Interviewer: The site centres on a loop glycine, which has only its backbone to offer a partner. It belongs to 50S ribosomal protein L7ae from Veillonellaceae, the target of a 94-residue minibinder.

The target sequence is: MTLEDLKQSSAVVGMKETQRAVEKKMAQCVFVASDCDEEIIQFLNNICIQYGVPIISSFTKKEIGRACHIKVKASACAVIDFR

The starting binder is: SDKAKVEELKQRLRVMLSNYLNFIKKAVKRMKGDSKEAKAFMLEMLKPFKTSAAGFALMNKSKLSKKGYEKVKKFAIKMIKEFEKEVLKLMAQQ

Backbone model:
Amino acid sequence: MTLEDLKQSSAVVGMKETQRAVEKKMAQCVFVASDCDEEIIQFLNNICIQYGVPIISSFTKKEIGRACHIKVKASACAVIDFR
Amino acid sequence: SDKAKVEELKQRLRVMLSNYLNFIKKAVKRMKGDSKEAKAFMLEMLKPFKTSAAGFALMNKSKLSKKGYEKVKKFAIKMIKEFEKEVLKLMAQQ
Repeated sequence: MTLEDLKQSSAVVGMKETQRAVEKKMAQCVFVASDCDEEIIQFLNNICIQYGVPIISSFTKKEIGRACHIKVKASACAVIDFR
Repeated sequence: SDKAKVEELKQRLRVMLSNYLNFIKKAVKRMKGDSKEAKAFMLEMLKPFKTSAAGFALMNKSKLSKKGYEKVKKFAIKMIKEFEKEVLKLMAQQ
């Protein structure tokens, strides 16, 4: 999964929205920013592991924010639907 | 019972395997025409799955007897090996 795939997909943005999407079994994969606090990375890893959702942590907050088409950095997003 | 919990956790590991393979297949479809990029992506997914499967077993250790945990741990290793085999199969098709 690349940033280009994220840009073209339907996604929710933010840690709470990401957590909710995973718990509702709506998330097909999760991006978590590599430059987040380790606590945030660990938290999202744990819920994704618990629910069997693929998680990618190789992109920065800036890269994720830009791929989700927002003006601010994003700690996390969840892909709901691949286009 | 511990036996029922072990079987539940094994099934959840099977679901995790399926989710990762389906994710890879969808992503690779979008890379049609670039076999090298698709193969590199698939190889990069080996570590994330290994980490997640091993982490799942460890996350549930406190819910299991020593024998139950060893069964789930062995199954997680089996799923990691199966994932690697399926990834190699997909790579051969690229």

How do they meet?

Designer: Every structure here is computed, and every verdict on binding comes from a prediction, not a measurement. Binder helix 1 runs across that glycine, Gly52, and the target's Pro54 and Phe82. Helix 2 touches target Met1, Asn46, Ile49 and Gln50.

Interviewer: Would the M16E mutant bind less well than the starting design?

Designer: Yes, far less well, by prediction. Met16, on binder helix 1, rests against target Ile49 and Gly52, and with glutamate no reliable pose emerges. Burying a charge against that largely nonpolar surface is probably costly.

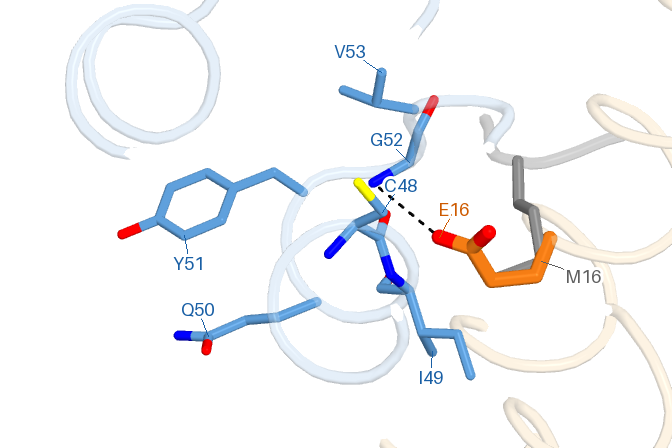
M16E is shown with the old side chain gray, the new one orange and target residues blue, including Ile49 and Gly52. The close-ups each come from a single predicted structure, whose polar contacts are dashed; the discussion ignores those that don't recur across predictions.

Interviewer: Is binding worse or better with M59F?

Designer: Much worse, as modelled. Met59, on binder helix 2, lies against target Asn46, Ile49 and Gln50. The mutant cannot be placed with confidence, which suggests that a rigid ring fits this helical surface less readily than a flexible chain.

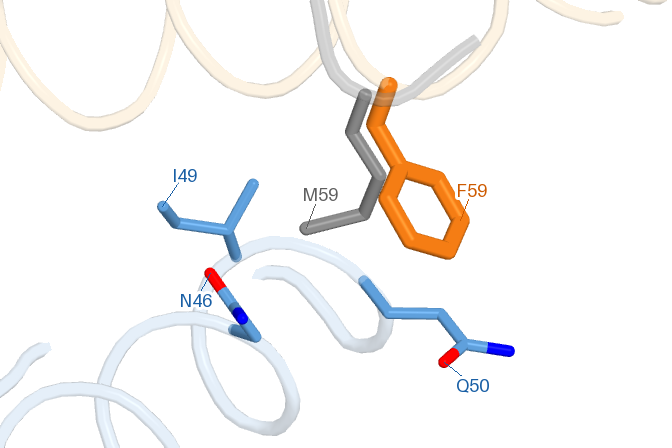
M59F is shown beside target Asn46, Ile49 and Gln50.

Interviewer: Does S52Q represent an improvement?

Designer: No, a large predicted regression. The binder's Ser52, on helix 2, only grazes target Ile49, yet glutamine leaves the docking uncertain. There may be little room for a larger residue.

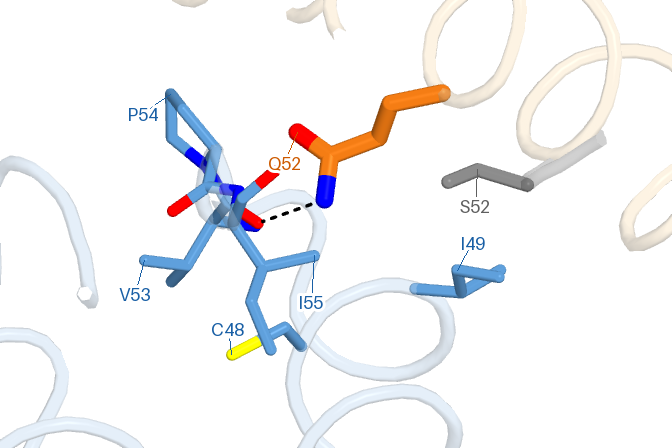
S52Q is shown near target Ile49, Val53, Pro54 and Ile55.

Interviewer: If the binder carried S52T, would binding get stronger?

Designer: No, it is expected to weaken sharply, again without a dependable pose. Threonine keeps the hydroxyl and adds just a methyl group. Taken with glutamine, that suggests the serine's light touch on target Ile49 conceals a tight space.

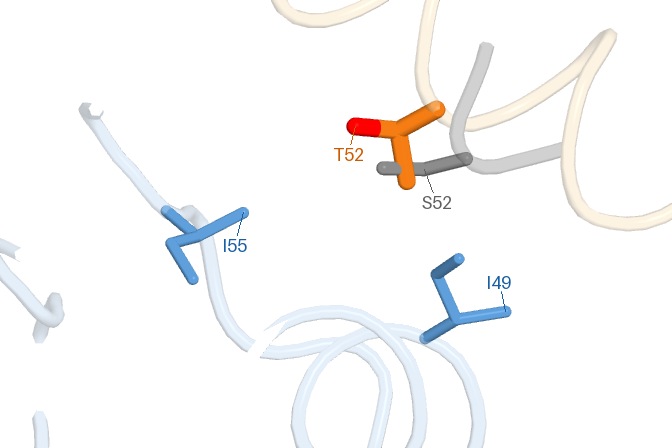
S52T is shown with target Ile49 and Ile55.

Interviewer: Would Y20V with M59R bind less well than the running best?

Designer: Yes, far less well in the prediction, with no trustworthy placement. Binder Tyr20, on helix 1, covers target Pro54, which valine may not reach. Arginine brings a charge to where Met59 meets target Ile49. Either mutation, or both, could be responsible.

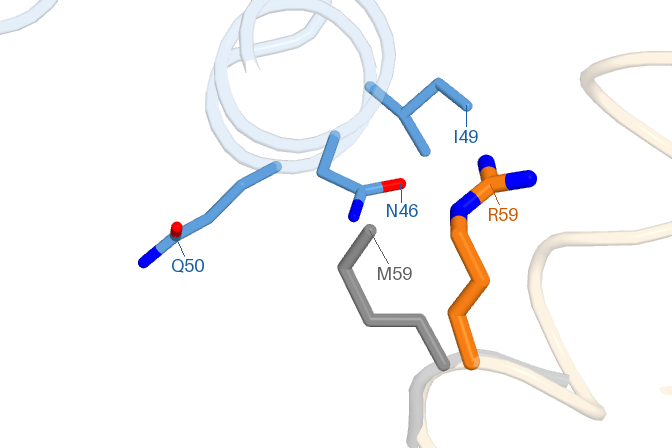
M59R is shown near target Asn46, Ile49 and Gln50, with the mutant laid onto the earlier design's pose.

Interviewer: Is binding worse or better with L17K?

Designer: Neither; predicted binding is about the same. This helix 1 position makes no lasting target contact as leucine or lysine, which probably explains why it tolerates a charge. The starting design remains the running best.

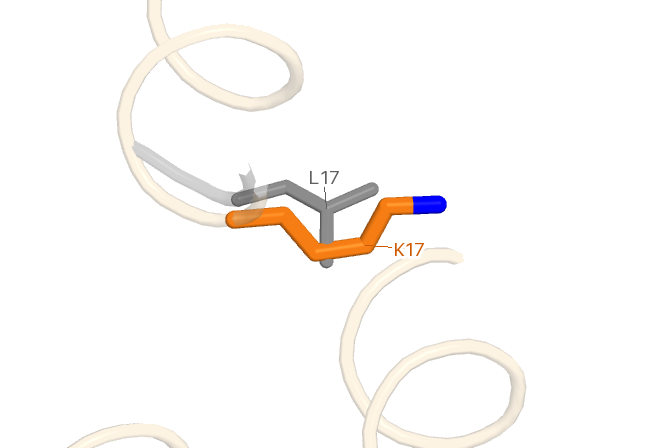
L17K is shown with no target residue close enough to draw.

Interviewer: Is N19M an improvement?

Designer: No, a computed regression. Asn19, on binder helix 1, hydrogen-bonds to the backbone of target Gly52. Methionine cannot donate that bond, a plausible reason why the mutant has no convincing pose.

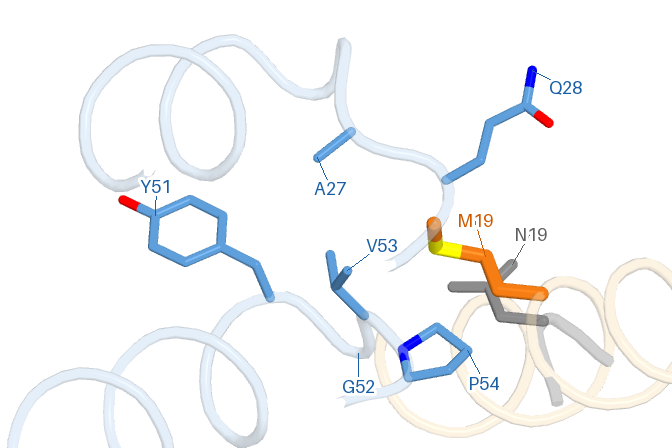
N19M is shown near target Gln28, Gly52 and Pro54.

Interviewer: If the binder carried E37L and F41I, would binding strengthen?

Designer: No, it is predicted to weaken. Both sit on helix 2. Leucine loses Glu37's faint contact with target Thr2, while isoleucine still meets target Met1, as Phe41 does. The smaller side chain may cover it less well, but the two effects cannot be separated.

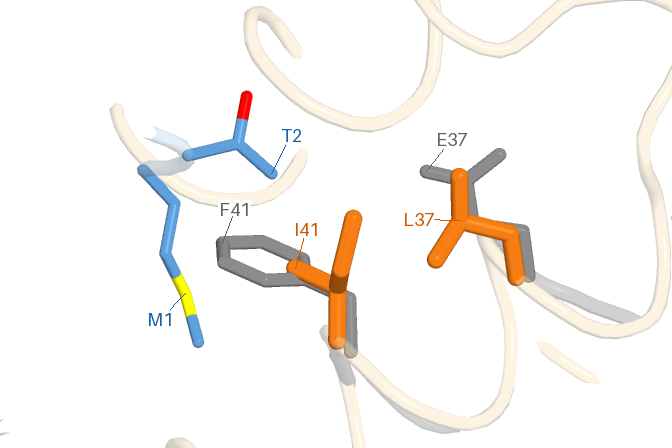
F41I and E37L are shown with target Met1 and Thr2.

Interviewer: Would M59H bind less well than the running best?

Designer: Yes, less well as modelled, though the drop is smaller than with phenylalanine. Methionine's fit against target Asn46, Ile49 and Gln50 gives way to an uncertain pose. All the replacements suggest a preference for a chain both flexible and nonpolar.

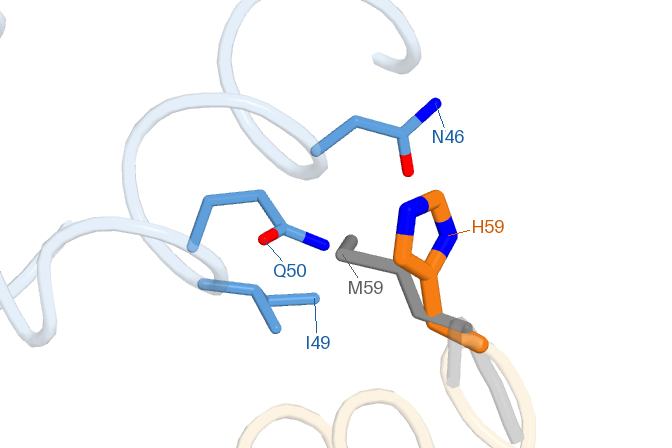
M59H is shown beside target Asn46, Ile49 and Gln50.

Interviewer: Is binding worse or better with A27M?

Designer: Better, by prediction. Ala27, on binder helix 1, scarcely reaches target Met1, whereas methionine extends to target Asp5 and Phe82. It seems to fill space that alanine leaves empty. A27M is carried forward in the running best.

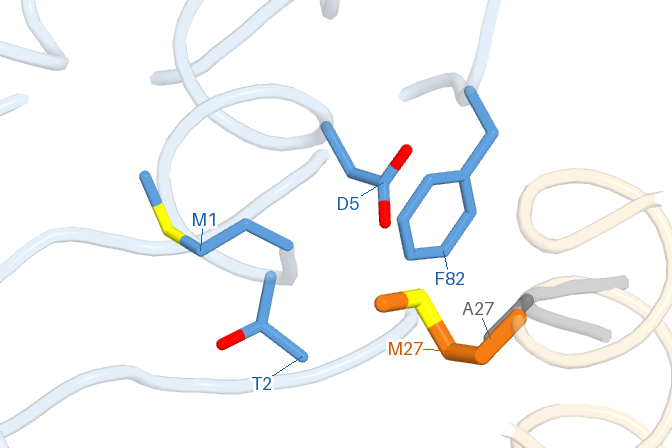
A27M is shown with target Met1, Thr2, Asp5 and Phe82.

Interviewer: Does adding E37R and P48Q represent an improvement?

Designer: Yes, a large predicted improvement, and both are kept. Neither helix 2 position has a steady target contact beforehand. Now Gln48 hydrogen-bonds to target Asn45 and leans on Ile55, while Arg37 brushes target Met1, Thr2 and Phe59. Binder Met45 also gains contact with target Ile56, although binder Arg30 loses its salt bridge to Asp5. Removing proline may regularize the helix, but neither mutation can take the credit alone.

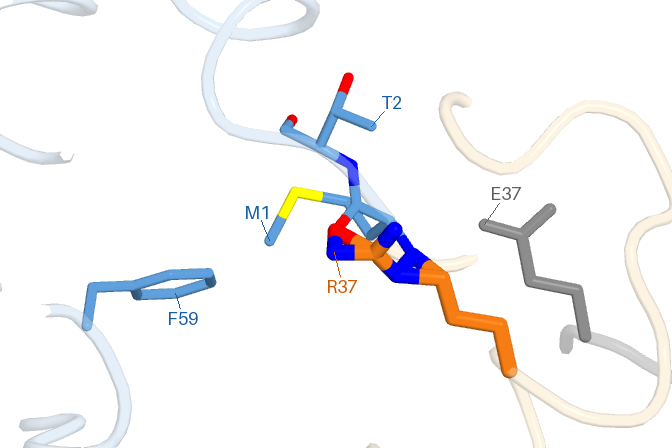
E37R is shown with target Met1, Thr2 and Phe59.

Interviewer: If that binder carried Q48F, would binding get stronger?

Designer: No, it is expected to stay about the same. Phenylalanine trades glutamine's contacts with target Asn45 and Ile55 for packing against Ile56 and Ser57. The exchange appears even, and Gln48 stays.

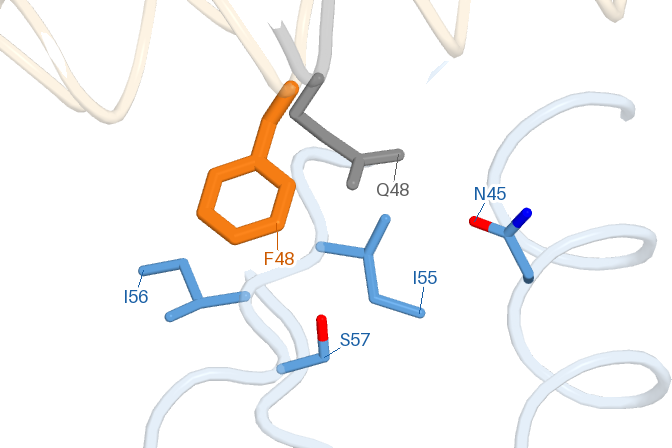
Q48F is shown with target Asn45, Ile55, Ile56 and Ser57.

Interviewer: Would M16D bind less well than the running best?

Designer: Yes, far less well, the prediction says. With aspartate replacing the methionine against target Ile49 and Gly52, no credible pose remains. As with glutamate, the patch seems to reject a carboxylate, even in this improved binder.

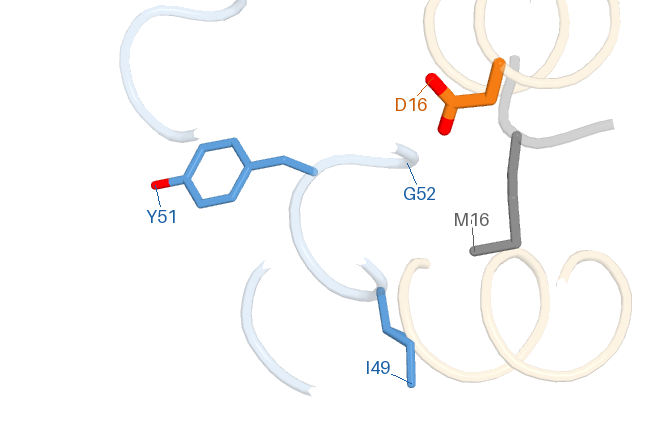
M16D is shown near target Ile49, Tyr51 and Gly52.

Interviewer: Is binding worse or better with K26E?

Designer: Neither; computed binding is essentially unchanged. On binder helix 1, glutamate keeps lysine's contact with target Phe82 but loses its hydrogen bond to Gln28. Binder Asn22 bonds to Gln28 instead, Gln48 bonds to the target's Ile55 backbone, and Phe56 reaches target Gln50, perhaps compensating. Lys26 is retained.

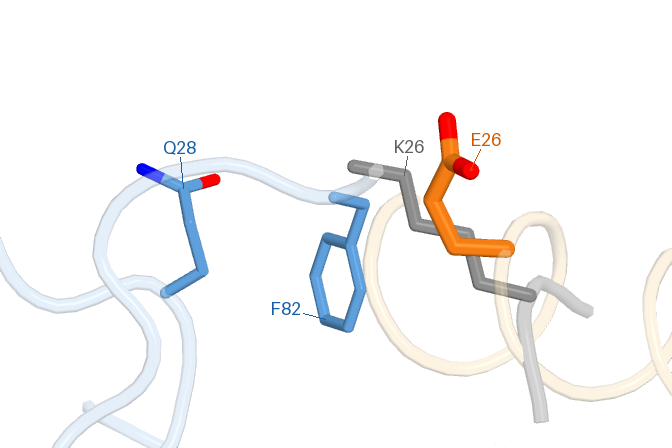
K26E is shown with target Gln28 and Phe82.

Interviewer: Is E84K an improvement?

Designer: Yes, a predicted improvement, so it joins the running best. Neither residue at this helix 3 position has a steady target contact. Elsewhere, binder Arg12 gains a hydrogen bond to target Gln50, Phe23 meets target Met1, and Arg30 recovers its salt bridge to target Asp5, while Met45 leaves target Ile56. The contacts do not explain how the mutation brings this about.

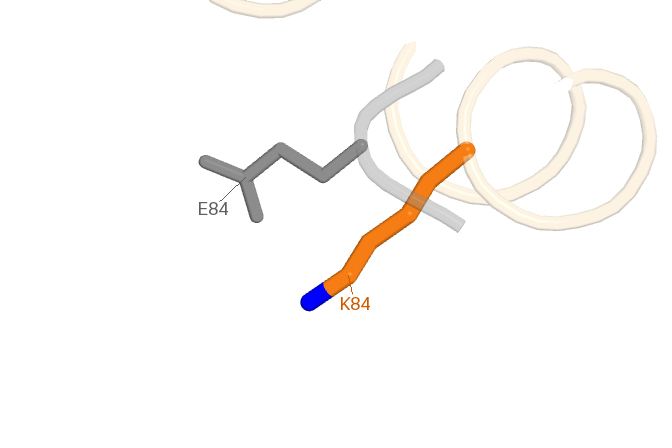
E84K is shown with no target residue close enough to draw.

Interviewer: If the binder carried R30Y, would binding strengthen?

Designer: No, modelled binding weakens greatly. Arg30, on binder helix 1, lies against target Asp5, forms the salt bridge with it, and hydrogen-bonds to target Gln8 and the Arg83 backbone. Tyrosine preserves the packing and the backbone bond, so the lost charge pairing and Gln8 bond are the likely cost.

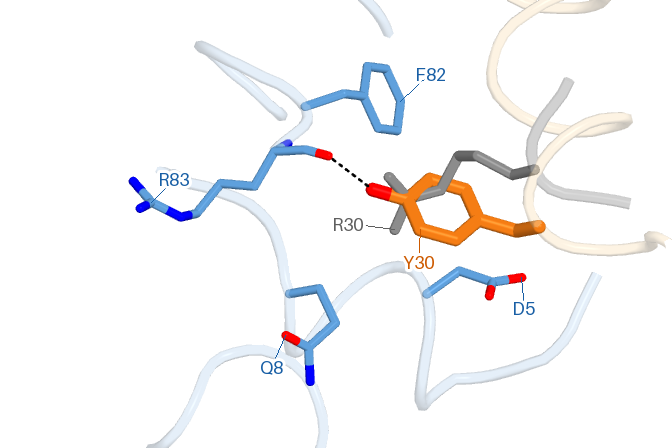
R30Y is shown with target Asp5, Gln8, Phe82 and Arg83.

Interviewer: Would F23W with R37L bind less well than the running best?

Designer: Yes, far less well, as computed. Phe23, on binder helix 1, nestles among target Met1, Cys29, Pro54, Ile56 and Phe82. Tryptophan loses Met1 and adds Phe31 and Ile55, while Leu37 gives up arginine's light touch on target Thr2 and Asp5. Some packing is gained elsewhere, but binder Arg12 and Phe56 each lose a contact with target Gln50, and Gln48 loses its bond to the Ile55 backbone. The larger ring may strain the fit, though R37L could contribute.

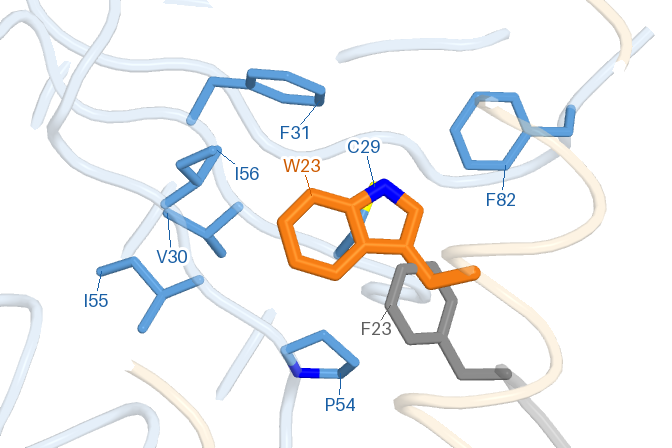
F23W is shown among target Cys29, Phe31, Pro54, Ile55, Ile56 and Phe82.

Interviewer: Is binding worse or better with M16F and F41M?

Designer: Much worse, by prediction. Binder Met16 at this stage rests on target Gly52; phenylalanine also reaches Ile49 and Val53. Met41 sits more fully against target Met1 than Phe41 does. Despite further new contacts, binder Arg12 loses a hydrogen bond to target Gln50, and Arg30 loses its packing on target Asp5 and its bond to Gln8. Added bulk may disturb those polar contacts, but neither mutation is isolated.

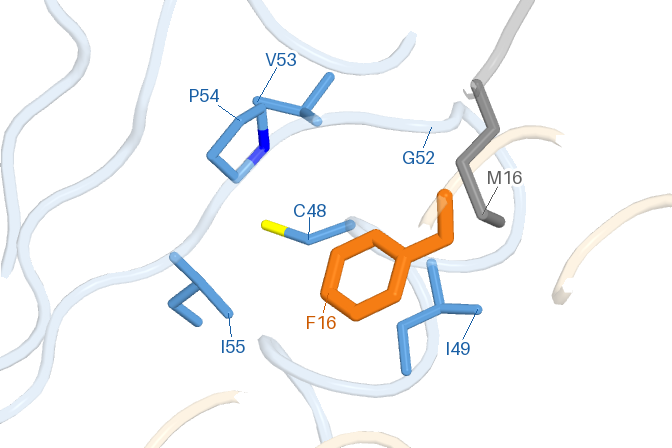
M16F is shown near target Ile49, Gly52 and Val53.

Interviewer: Does R12E with R30I represent an improvement?

Designer: No, a large predicted regression. On helix 1, Glu12 loses arginine's hydrogen bonds to target Gln50, and Ile30 exchanges the network around target Asp5 for contact with Met1 and Thr2. The binder shifts, gaining helix 2 contacts while Asn19 and Lys26 lose their bonds to target Gly52 and Gln28. The arginines may together hold helix 1 in register.

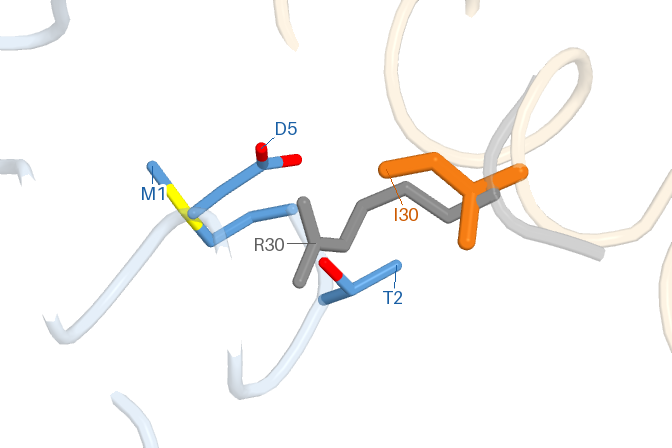
R30I is shown near target Met1, Thr2 and Asp5, with the old binder laid onto the new pose.

Interviewer: Which design is best overall?

Designer: The one carrying A27M, E37R, P48Q and E84K. It is predicted to bind far better than the start, with a confidently modelled interface.

Its sequence is: SDKAKVEELKQRLRVMLSNYLNFIKKMVKRMKGDSKRAKAFMLEMLKQFKTSAAGFALMNKSKLSKKGYEKVKKFAIKMIKEFKKEVLKLMAQQ

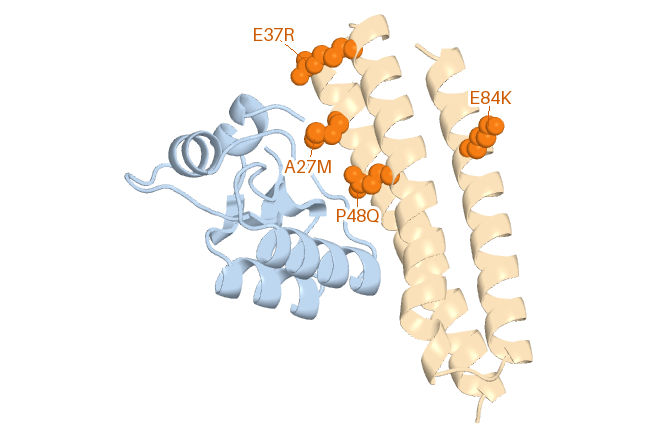
The whole final complex is shown with the target pale blue, the binder pale orange and side chains that differ from the start as orange spheres.

Interviewer: What does this target want from a binder?

Designer: The predictions favor a nonpolar centre held by polar contacts. On binder helix 1, that means flexible Met16 over target Gly52, aromatic Tyr20 and Phe23 around target Pro54, and a long nonpolar residue, Met27, reaching target Met1 and Phe82. Hydrogen-bond donors complete that face: Arg12 for target Gln50, Asn19 for the Gly52 backbone, and positively charged Arg30 for target Asp5, Gln8 and Arg83.

On helix 2, they favor a small serine at 52, with Phe56 and Met59 against target Ile49 and Gln50, and Asn60 bonding to Gln50. Arg37 and Gln48 help as a pair, although phenylalanine serves about as well at 48. Lys84 helps from outside the interface, for reasons that remain unclear.

They argue against acids at binder position 16, rings at 59, larger residues at 52, and giving up the polar groups at 19 and 30. Larger rings at 16 and 23 are suspect too, though seen only in double mutants, where touching more of the target comes with weaker predicted binding.